Designing a minibinder for an Enterococcus YopX family protein

How does a small protein grip a site where exposed backbone, greasy side chains and acidic loops lie side by side? On this YopX family protein from Enterococcus, a binder has to satisfy hydrogen bonds and cover nonpolar patches without burying unpaired charges. All structures and rankings here come from computation, with nothing measured.

Target sequence: MVPKFRGRNIETGEWVYGHLFYFDDGRHFISPTGTDVVGGYGGAPAKYRLENLVCFEITPKTLGQSTGLKDKNGVDIFEGDIVKILGSDLEESFATVVFAEGAFCVDHKNLGVEFEFLYFIDSSMDV

Starting binder: SLSLGGLPVYIISKDPDAPEEMRNQSRESKIRQLKFLLRNARERGDARAARRAAAALERLRAQ

In silico complex, binder last:
Amino acid sequence: MVPKFRGRNIETGEWVYGHLFYFDDGRHFISPTGTDVVGGYGGAPAKYRLENLVCFEITPKTLGQSTGLKDKNGVDIFEGDIVKILGSDLEESFATVVFAEGAFCVDHKNLGVEFEFLYFIDSSMDV
Amino acid sequence: SLSLGGLPVYIISKDPDAPEEMRNQSRESKIRQLKFLLRNARERGDARAARRAAAALERLRAQ
């Protein structure tokens, strides 16, 4: 299963991939689990079970969502990734993966060209 | 695997800060990249991407 979110552990700076937990005070945590949550009993509240969940607090500005797509090397693409797009004859361009205009896009920040759709190219939709 | 308009895509950095190669590109390099993006958008029939690439190319050439 591809993790839906990533963020940098606020204490170590290392990437954490997994389930996002966002709280009213603005803190963000990611649980990198494949770990079963055990700590509820018959009749125990769901809140009680979450208290046993392994989570790491992350730096909120580093939060990124999985696009559900993989690059050419089979690596999962996340929001915030910098990608290289290759053409023929050594043609190349660079872009940042962003969520904008209702979809995951590439933003060619170095060229001032924004929000080319990452997932699909459909000229019929762009009138 | 992902293909942007039929082109290979590769992750080169997980950090949101712009890599050096993105920050220090010459005007001529940017023109070449914009022409590449414009041609590719036209080939795949993406009028929105083509308009944006053409506008960016026009702005850069006017400098």
């Amino acid at each position: 299963m591809v993790p839906k979110f990533r963020g940098r552990n606020i204490e170590t700076g290392e990437w954490v991939y997994g389930h996002l937990f966002y709280f009213d005070d603005g803190r963000h945590f990611i649980s990198p689990t494949g770990t079963d949550v055990v700590g509820g009993y018959g009749g125990a509240p769901a809140k009680y079970r979450l208290e046993n969940l392994v989570c790491f607090e992350i730096t909120p500005k580093t939060l990124g969502q999985s696009t559900g797509l993989k690059d050419k090397n089979g690596v999962d693409i996340f929001e915030g990734d910098i990608v290289k797009i290759l053409g023929s004859d050594l043609e190349e361009s660079f872009a940042t993966v962003v969520f904008a205009e209702g979809a995951f896009c590439v933003d060619h920040k170095n060229l001032g060209v924004e929000f080319e759709f990452l997932y699909f190219i459909d000229s019929s939709m762009d009138v | 695997s992902l293909s942007l308009g039929g082109l290979p895509v590769y992750i080169i950095s997980k950090d949101p800060d712009a890599p050096e190669e993105m920050r220090n590109q010459s005007r001529e390099s940017k023109i070449r990249q914009l022409k590449f993006l414009l041609r590719n958008a036209r080939e795949r029939g993406d009028a929105r991407a083509a308009r944006r690439a053409a506008a960016a190319l026009e702005r850069l050439r006017a400098q």

The 63-residue binder has two strands followed by three helices. Each mutant is made from, and compared with, the best so far, called the working design. Edited residues always belong to the binder, and the partners they touch belong to the target.

1. What do F36→K and L37→N do in helix 2, where F36 rests against target G87 and E91 to S93, and L37 against H108? The mutant ranks far lower, and no reliable complex emerges. Making both neighbours polar probably spoils a nonpolar face of the helix, even with glutamates nearby for the lysine.

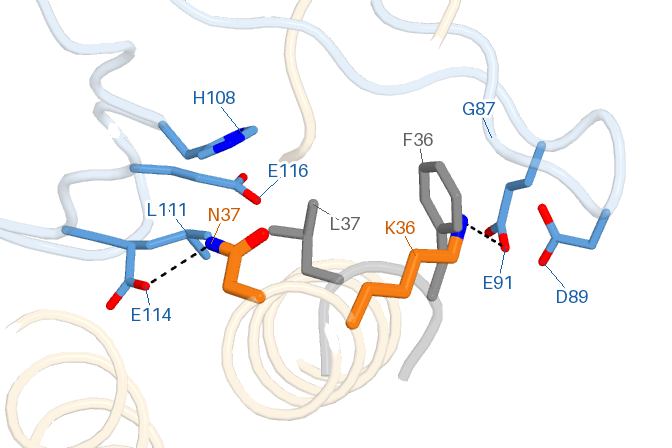
F36→K and L37→N near target G87, E91 and H108, with old side chains gray, new ones orange and target residues blue. Only one of the repeated predictions is pictured each time, with dashes for its possible hydrogen bonds; the description keeps to bonds found in a majority of the models.

2. How does the binder take L2→I, Y10→W, K30→E and R48→D? In the strands, L2 touches target L69, I77 and L118, and Y10 touches K72, N73 and L86. In the helices, K30 meets L111 and R48 pairs with E101. The predicted loss is large, leaving no trustworthy binding geometry. Tryptophan may crowd the strand and aspartate may repel E101, but the effects cannot be separated.

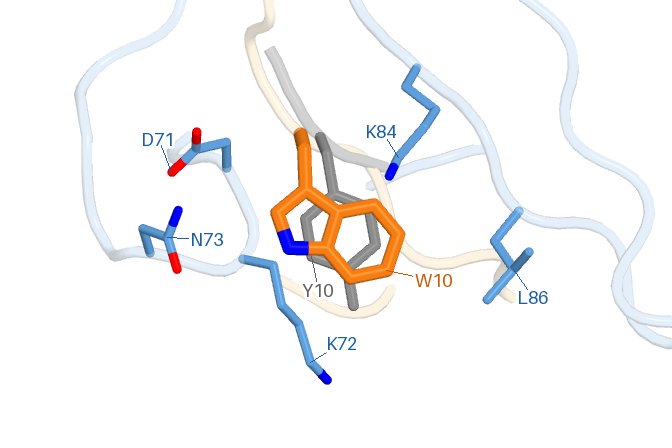
Y10→W beside target K72, N73, K84 and L86.

3. What about L2→A, shortening that strand 1 leucine, with A53→Y in helix 3, where alanine only grazes target V113? This ranks higher and becomes the working design. A2 gives up I77 but keeps its backbone bond to K70, while Y53 lies against V113 and hydrogen-bonds to E116. The ring plausibly fills unused space, although neither edit is tested alone.

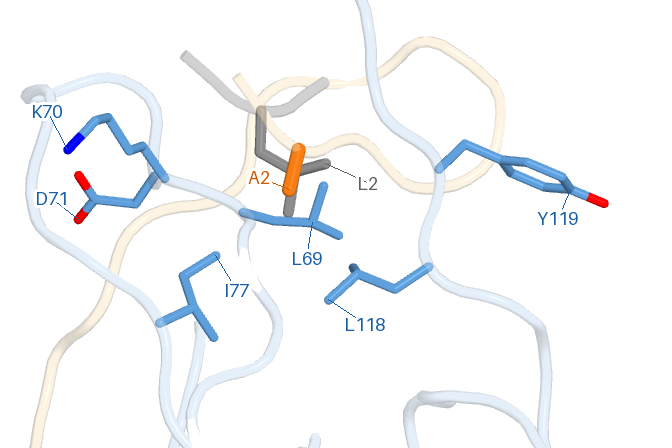
L2→A among target L69, K70, I77 and L118.

4. What follows from K30→I, F36→H, R39→L and Y53→H? These helical residues currently meet target N110 and L111 (K30), the E91 loop (F36), D89 through a salt bridge (R39), and V113 and E116 (Y53). The set is predicted to weaken binding greatly. The binder shifts, H36 and L39 find no lasting partners, and H53 retains only E116. Helix 2 seems to lose its hold on the acidic loop.

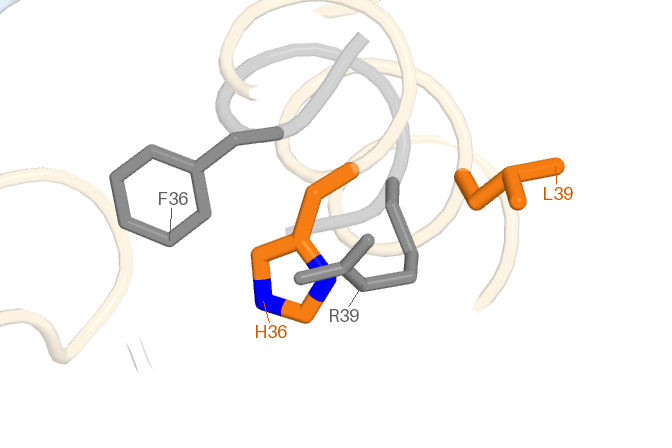
F36→H and R39→L with the binders superimposed and no target residues drawn.

5. What happens when L34→T and F36→A shrink the helix 2 side chains covering target L111 and the E91 loop? The ranking is essentially unchanged, and the edits are not kept. T34 skims L111 and A36 reaches only E91. New contacts from binder R32 and Q33 to that loop may compensate, so a ring at 36 appears dispensable.

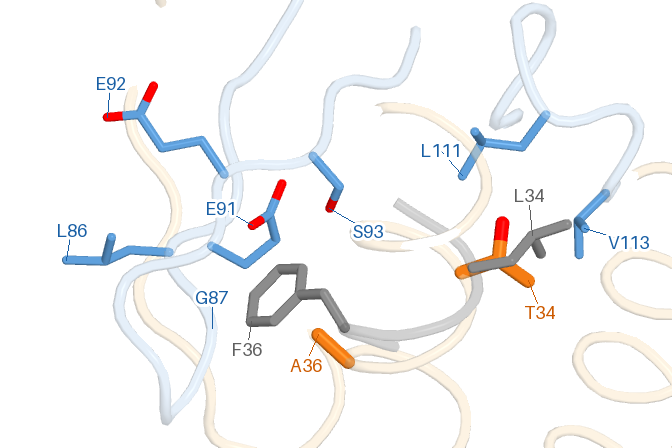
L34→T and F36→A near target E91, S93 and L111.

6. Where do P8→R, I12→A, D15→N and L34→Y lead? In strand 2, P8 touches target K72 and I12 sits on I82 and F94. D15 brushes R8, and L34 covers L111. The mutant ranks far worse and cannot be placed with confidence. Stripping nonpolar bulk from position 12 is one likely contributor.

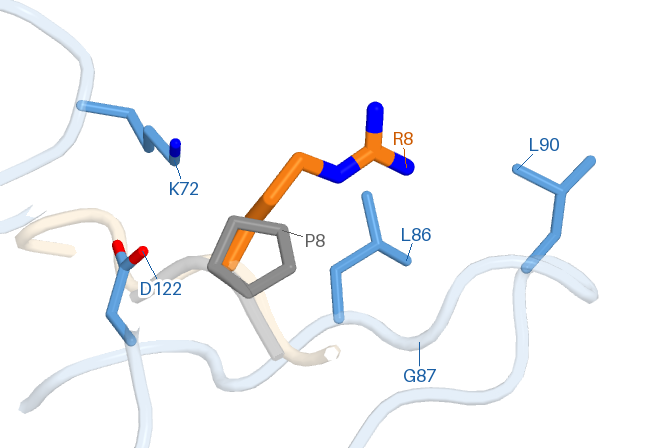
P8→R near target K72, L86 and G87.

7. How do S3→T, E21→F, M22→L and S29→E fare? S3 pairs with the backbone of target Y119, E21 and M22 in helix 1 both touch F94, and S29 has no regular partner. They bring a predicted gain and all join the working design. T3 now pairs with D122, F21 lies on F94, and L22 spans I82, F94 and N110. An aromatic ring should suit this greasy patch better than a carboxylate, though the credit belongs to the set.

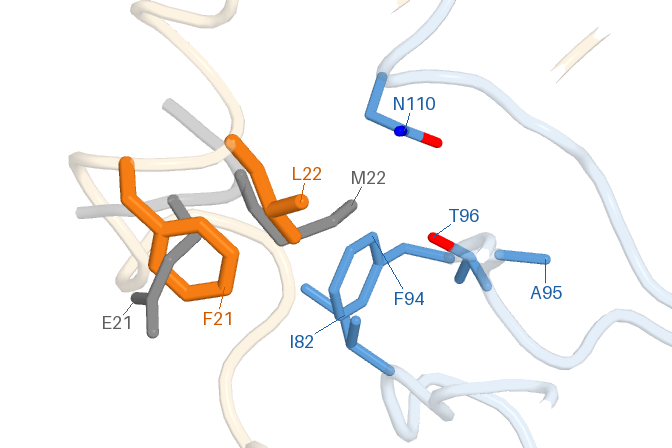
E21→F and M22→L beside target I82, F94 and N110.

8. What comes of Q25→M, at a loop residue hydrogen-bonded to target N110, together with F36→L against the E91 loop? The mutant ranks about level, so the working design stays. M25 makes only glancing contacts, while L36 keeps G87, E91 and E92. Leucine apparently does most of the ring's job.

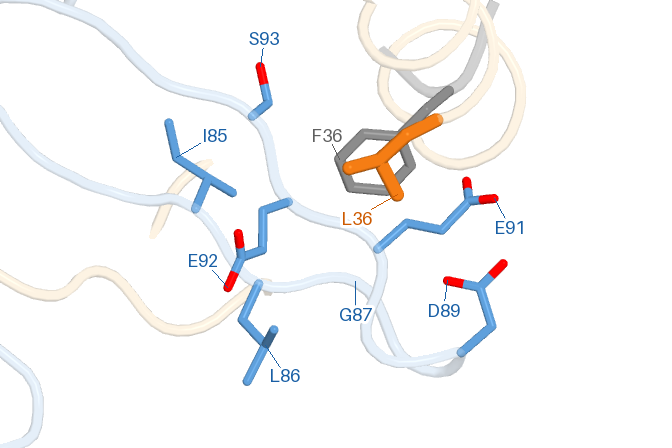
F36→L facing target G87, E91, E92 and S93.

9. And F36→V at the same loop, with Y53→F, where tyrosine touches target Y119 and hydrogen-bonds to H108? This pair ranks lower. V36 reaches only E91, and F53 touches H108 without bonding. Similar losses are tolerated in mutants 5 and 8, so contacts alone do not explain the result. Valine's poor fit to helices may contribute.

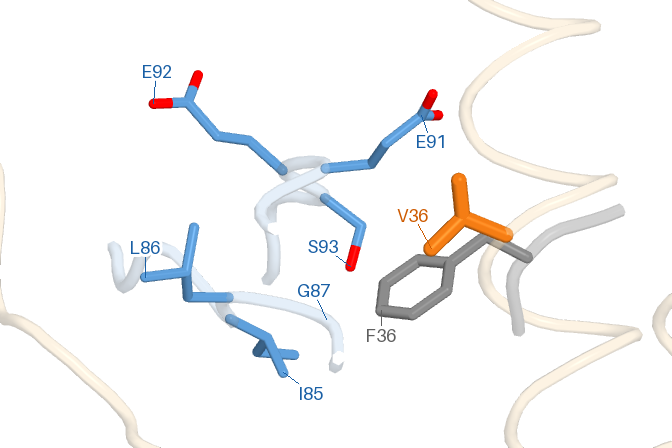
F36→V near target G87, E91 and S93.

10. What if Q25→M and F36→L come with P19→N and K35→E? Q25 and F36 still meet target N110 and the E91 loop, P19 in helix 1 touches I82, and K35 in helix 2 has no stable contact. The combination ranks better and is carried forward. M25 now settles on F94 and N19 eases off I82, while binder F21 gains I82 and binder P16 gains W15. Comparison with mutant 8 points to N19, E35 or both, perhaps acting by letting helix 1 resettle.

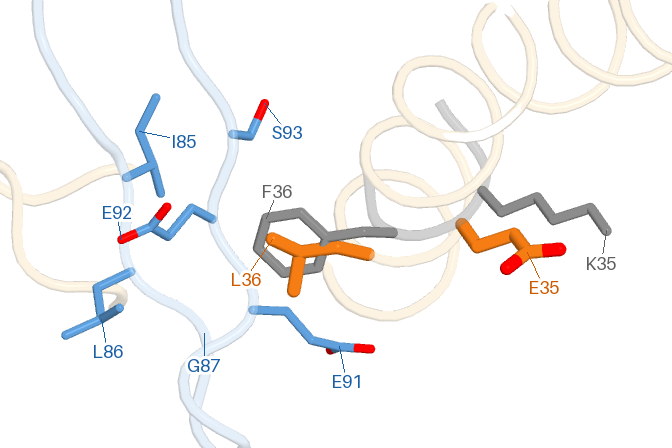
F36→L and K35→E with target G87, E91 and E92.

11. What is the effect of A2→V, T3→S, S13→I and D15→Y? A2 touches target L69, T3 and S13 pair with the backbones of D122 and I82, and D15 forms a salt bridge with R8. A large predicted loss results. The strand pairing survives, but Y15 trades the salt bridge for contact with T62 and G80, and binder K14 loses its bonds to R6 and D76. Disturbing this polar loop is a plausible cause.

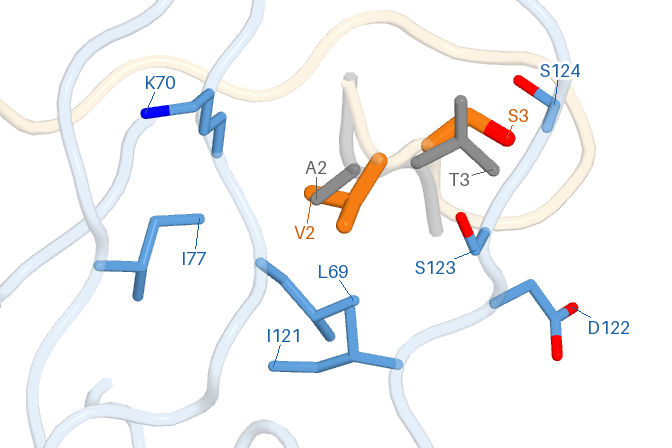
A2→V and T3→S near target L69, K70, I121 and D122.

12. How about S13→N, P16→D, F21→Y and L36→E? S13 pairs with target I82, P16 in the following loop touches W15 and G80, F21 covers I82 and F94, and L36 meets the E91 loop. This mutant ranks far lower. N13 and D16 disengage, Y21 keeps only F94, and E36 bonds to the backbone of S88. Binder D15 also loses R8. The strand's end probably frays, and E36 may be unwelcome beside the target's glutamates.

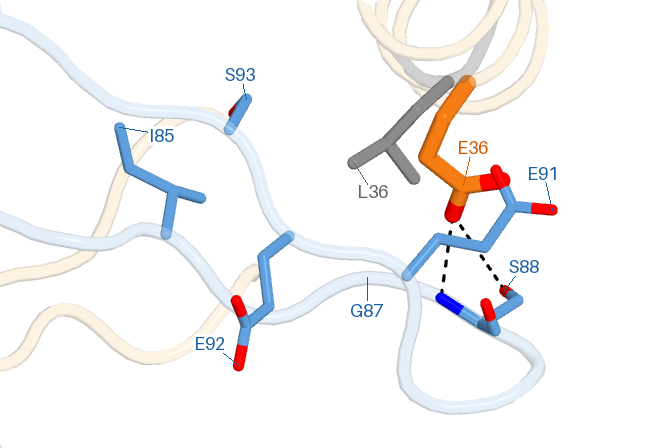
L36→E beside target S88, E91 and E92.

13. What do S1→L, L4→F, I11→F and L36→T change? S1 is a lightly engaged terminus, L4 nestles among target I85, V106 and Y119, I11 among D71, V75 and I77, and L36 by the E91 loop. Together they are predicted to weaken binding sharply. L1 adds a backbone bond to S124 and F4 keeps its partners, but F11 leaves I77 for D81 and T36 holds only E91. A poor fit at 11 or another beta-branched residue at 36 could be responsible.

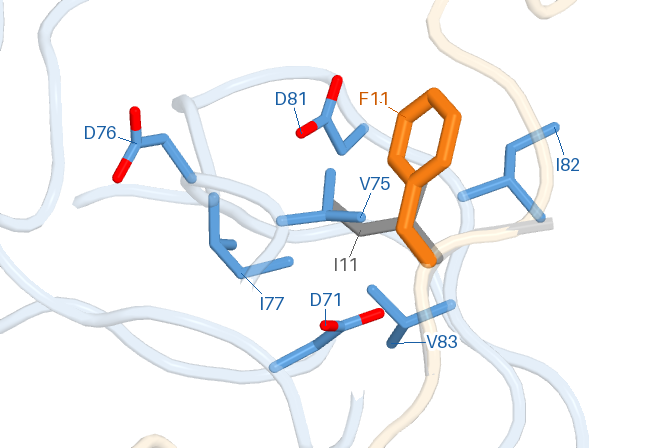
I11→F among target D71, V75, I77 and D81.

14. What becomes of the complex with L4→G, Y10→F, I12→A and L37→V? L4 contacts target I85, V106 and Y119, Y10 lies along K84 and L86, I12 covers I82, V83 and F94, and L37 meets S93 and H108. It ranks far worse, with no dependable arrangement of the chains. Trimming three nonpolar side chains at once likely removes too much buried surface.

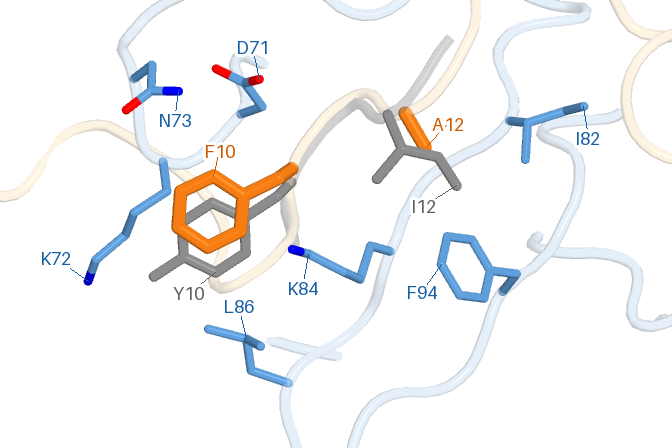
Y10→F and I12→A near target K72, I82, K84 and F94.

15. Where does a mutant with I11→A, I12→W, F21→Y and R52→E stand? The isoleucines meet target V75 and I77 on one side of strand 2, and I82 and F94 on the other. F21 shares the latter patch, and R52 in helix 3 touches F117. It ranks lower. W12 keeps the old contacts and adds K84, but A11 loses I77, Y21 scarcely reaches F94, and E52 leaves F117. Position 12 seems to accommodate bulk, so the cost may lie in the thinner packing elsewhere.

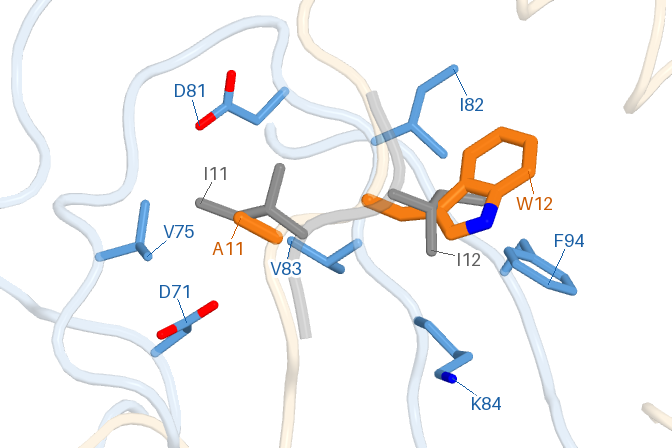
I11→A and I12→W with target V75, I82, K84 and F94.

16. What results from S1→Q, K14→A, M25→G and Y53→A? S1 grazes target K72, K14 bonds to R6, D76 and D81, M25 covers F94, and Y53 touches V113 and Y119. The outcome is a large predicted loss. Q1 adds hydrogen bonds, but A14 touches only W15, G25 loses contact and A53 hardly reaches V113. Bonds at a flexible terminus evidently do not repay the lost packing and salt bridges.

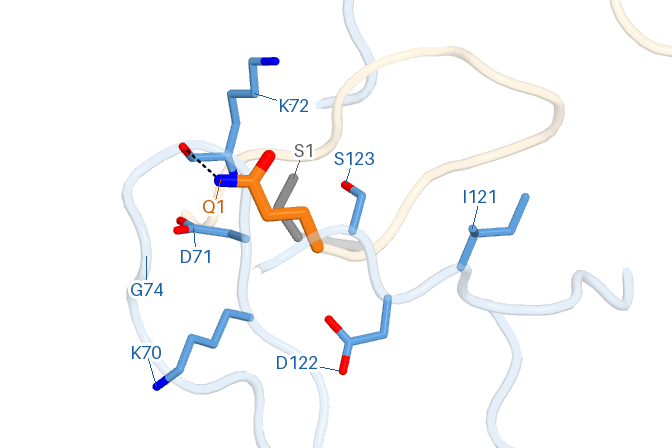
S1→Q near target K72, I121 and D122.

17. How do I11→M, I12→S, L34→Y and L36→H compare with the residues they replace, which cover target I77, F94, L111 and E91 respectively? The mutant ranks far lower, and its placement is too uncertain to read contacts. Serine is probably too small and polar for the patch under position 12, though the other edits may share the blame.

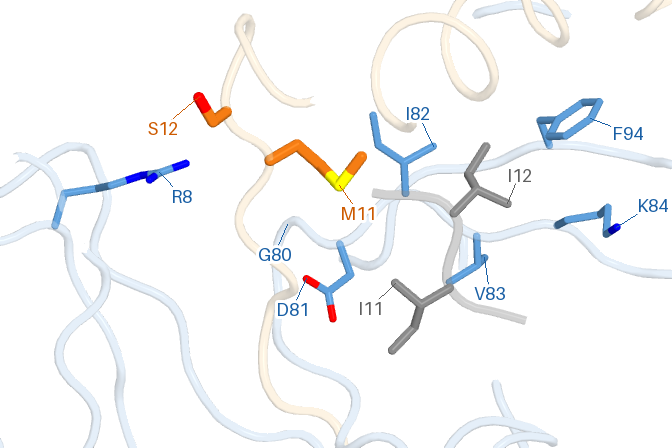
I11→M and I12→S, overlaid on the working design's pose, near target I82, V83 and F94.

The best design overall is mutant 10, which ranks far higher than the start. It carries L2→A, S3→T, P19→N, E21→F, M22→L, Q25→M, S29→E, K35→E, F36→L and A53→Y.

Final binder: SATLGGLPVYIISKDPDANEFLRNMSREEKIRQLELLLRNARERGDARAARRYAAALERLRAQ

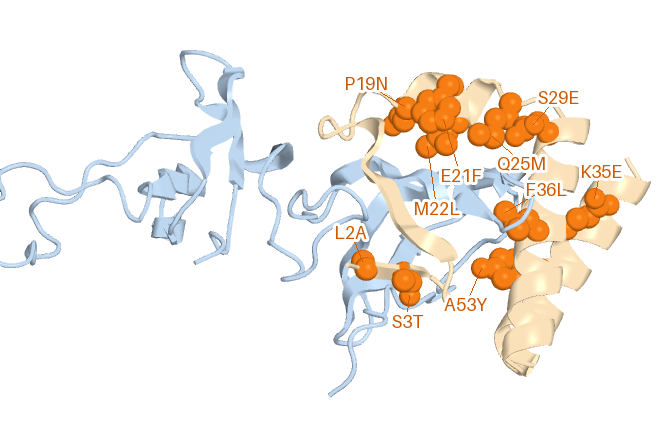
The final complex, with the target pale blue, the binder pale orange and side chains that differ from the start as orange spheres.

What does this target want from a binder? The predictions favor backbone pairing along target I82, K84 and L86, supported by nonpolar side chains at binder positions 4, 11 and 12. They also favor covering the target's I82 and F94 patch with binder F21, L22 and M25, and placing binder Y53 against target V113 and Y119. The binder's loop does best with K14 and D15 matched to target D81 and R8, and P16 beside target W15. In helix 2, position 36 accepts phenylalanine, leucine or even alanine, next to leucine at 37.

Because edits come in groups, the warnings are inferences. The predictions disfavor a small residue at binder position 12, replacing I11, disturbing positions 13 to 16, and polar or beta-branched side chains at 36.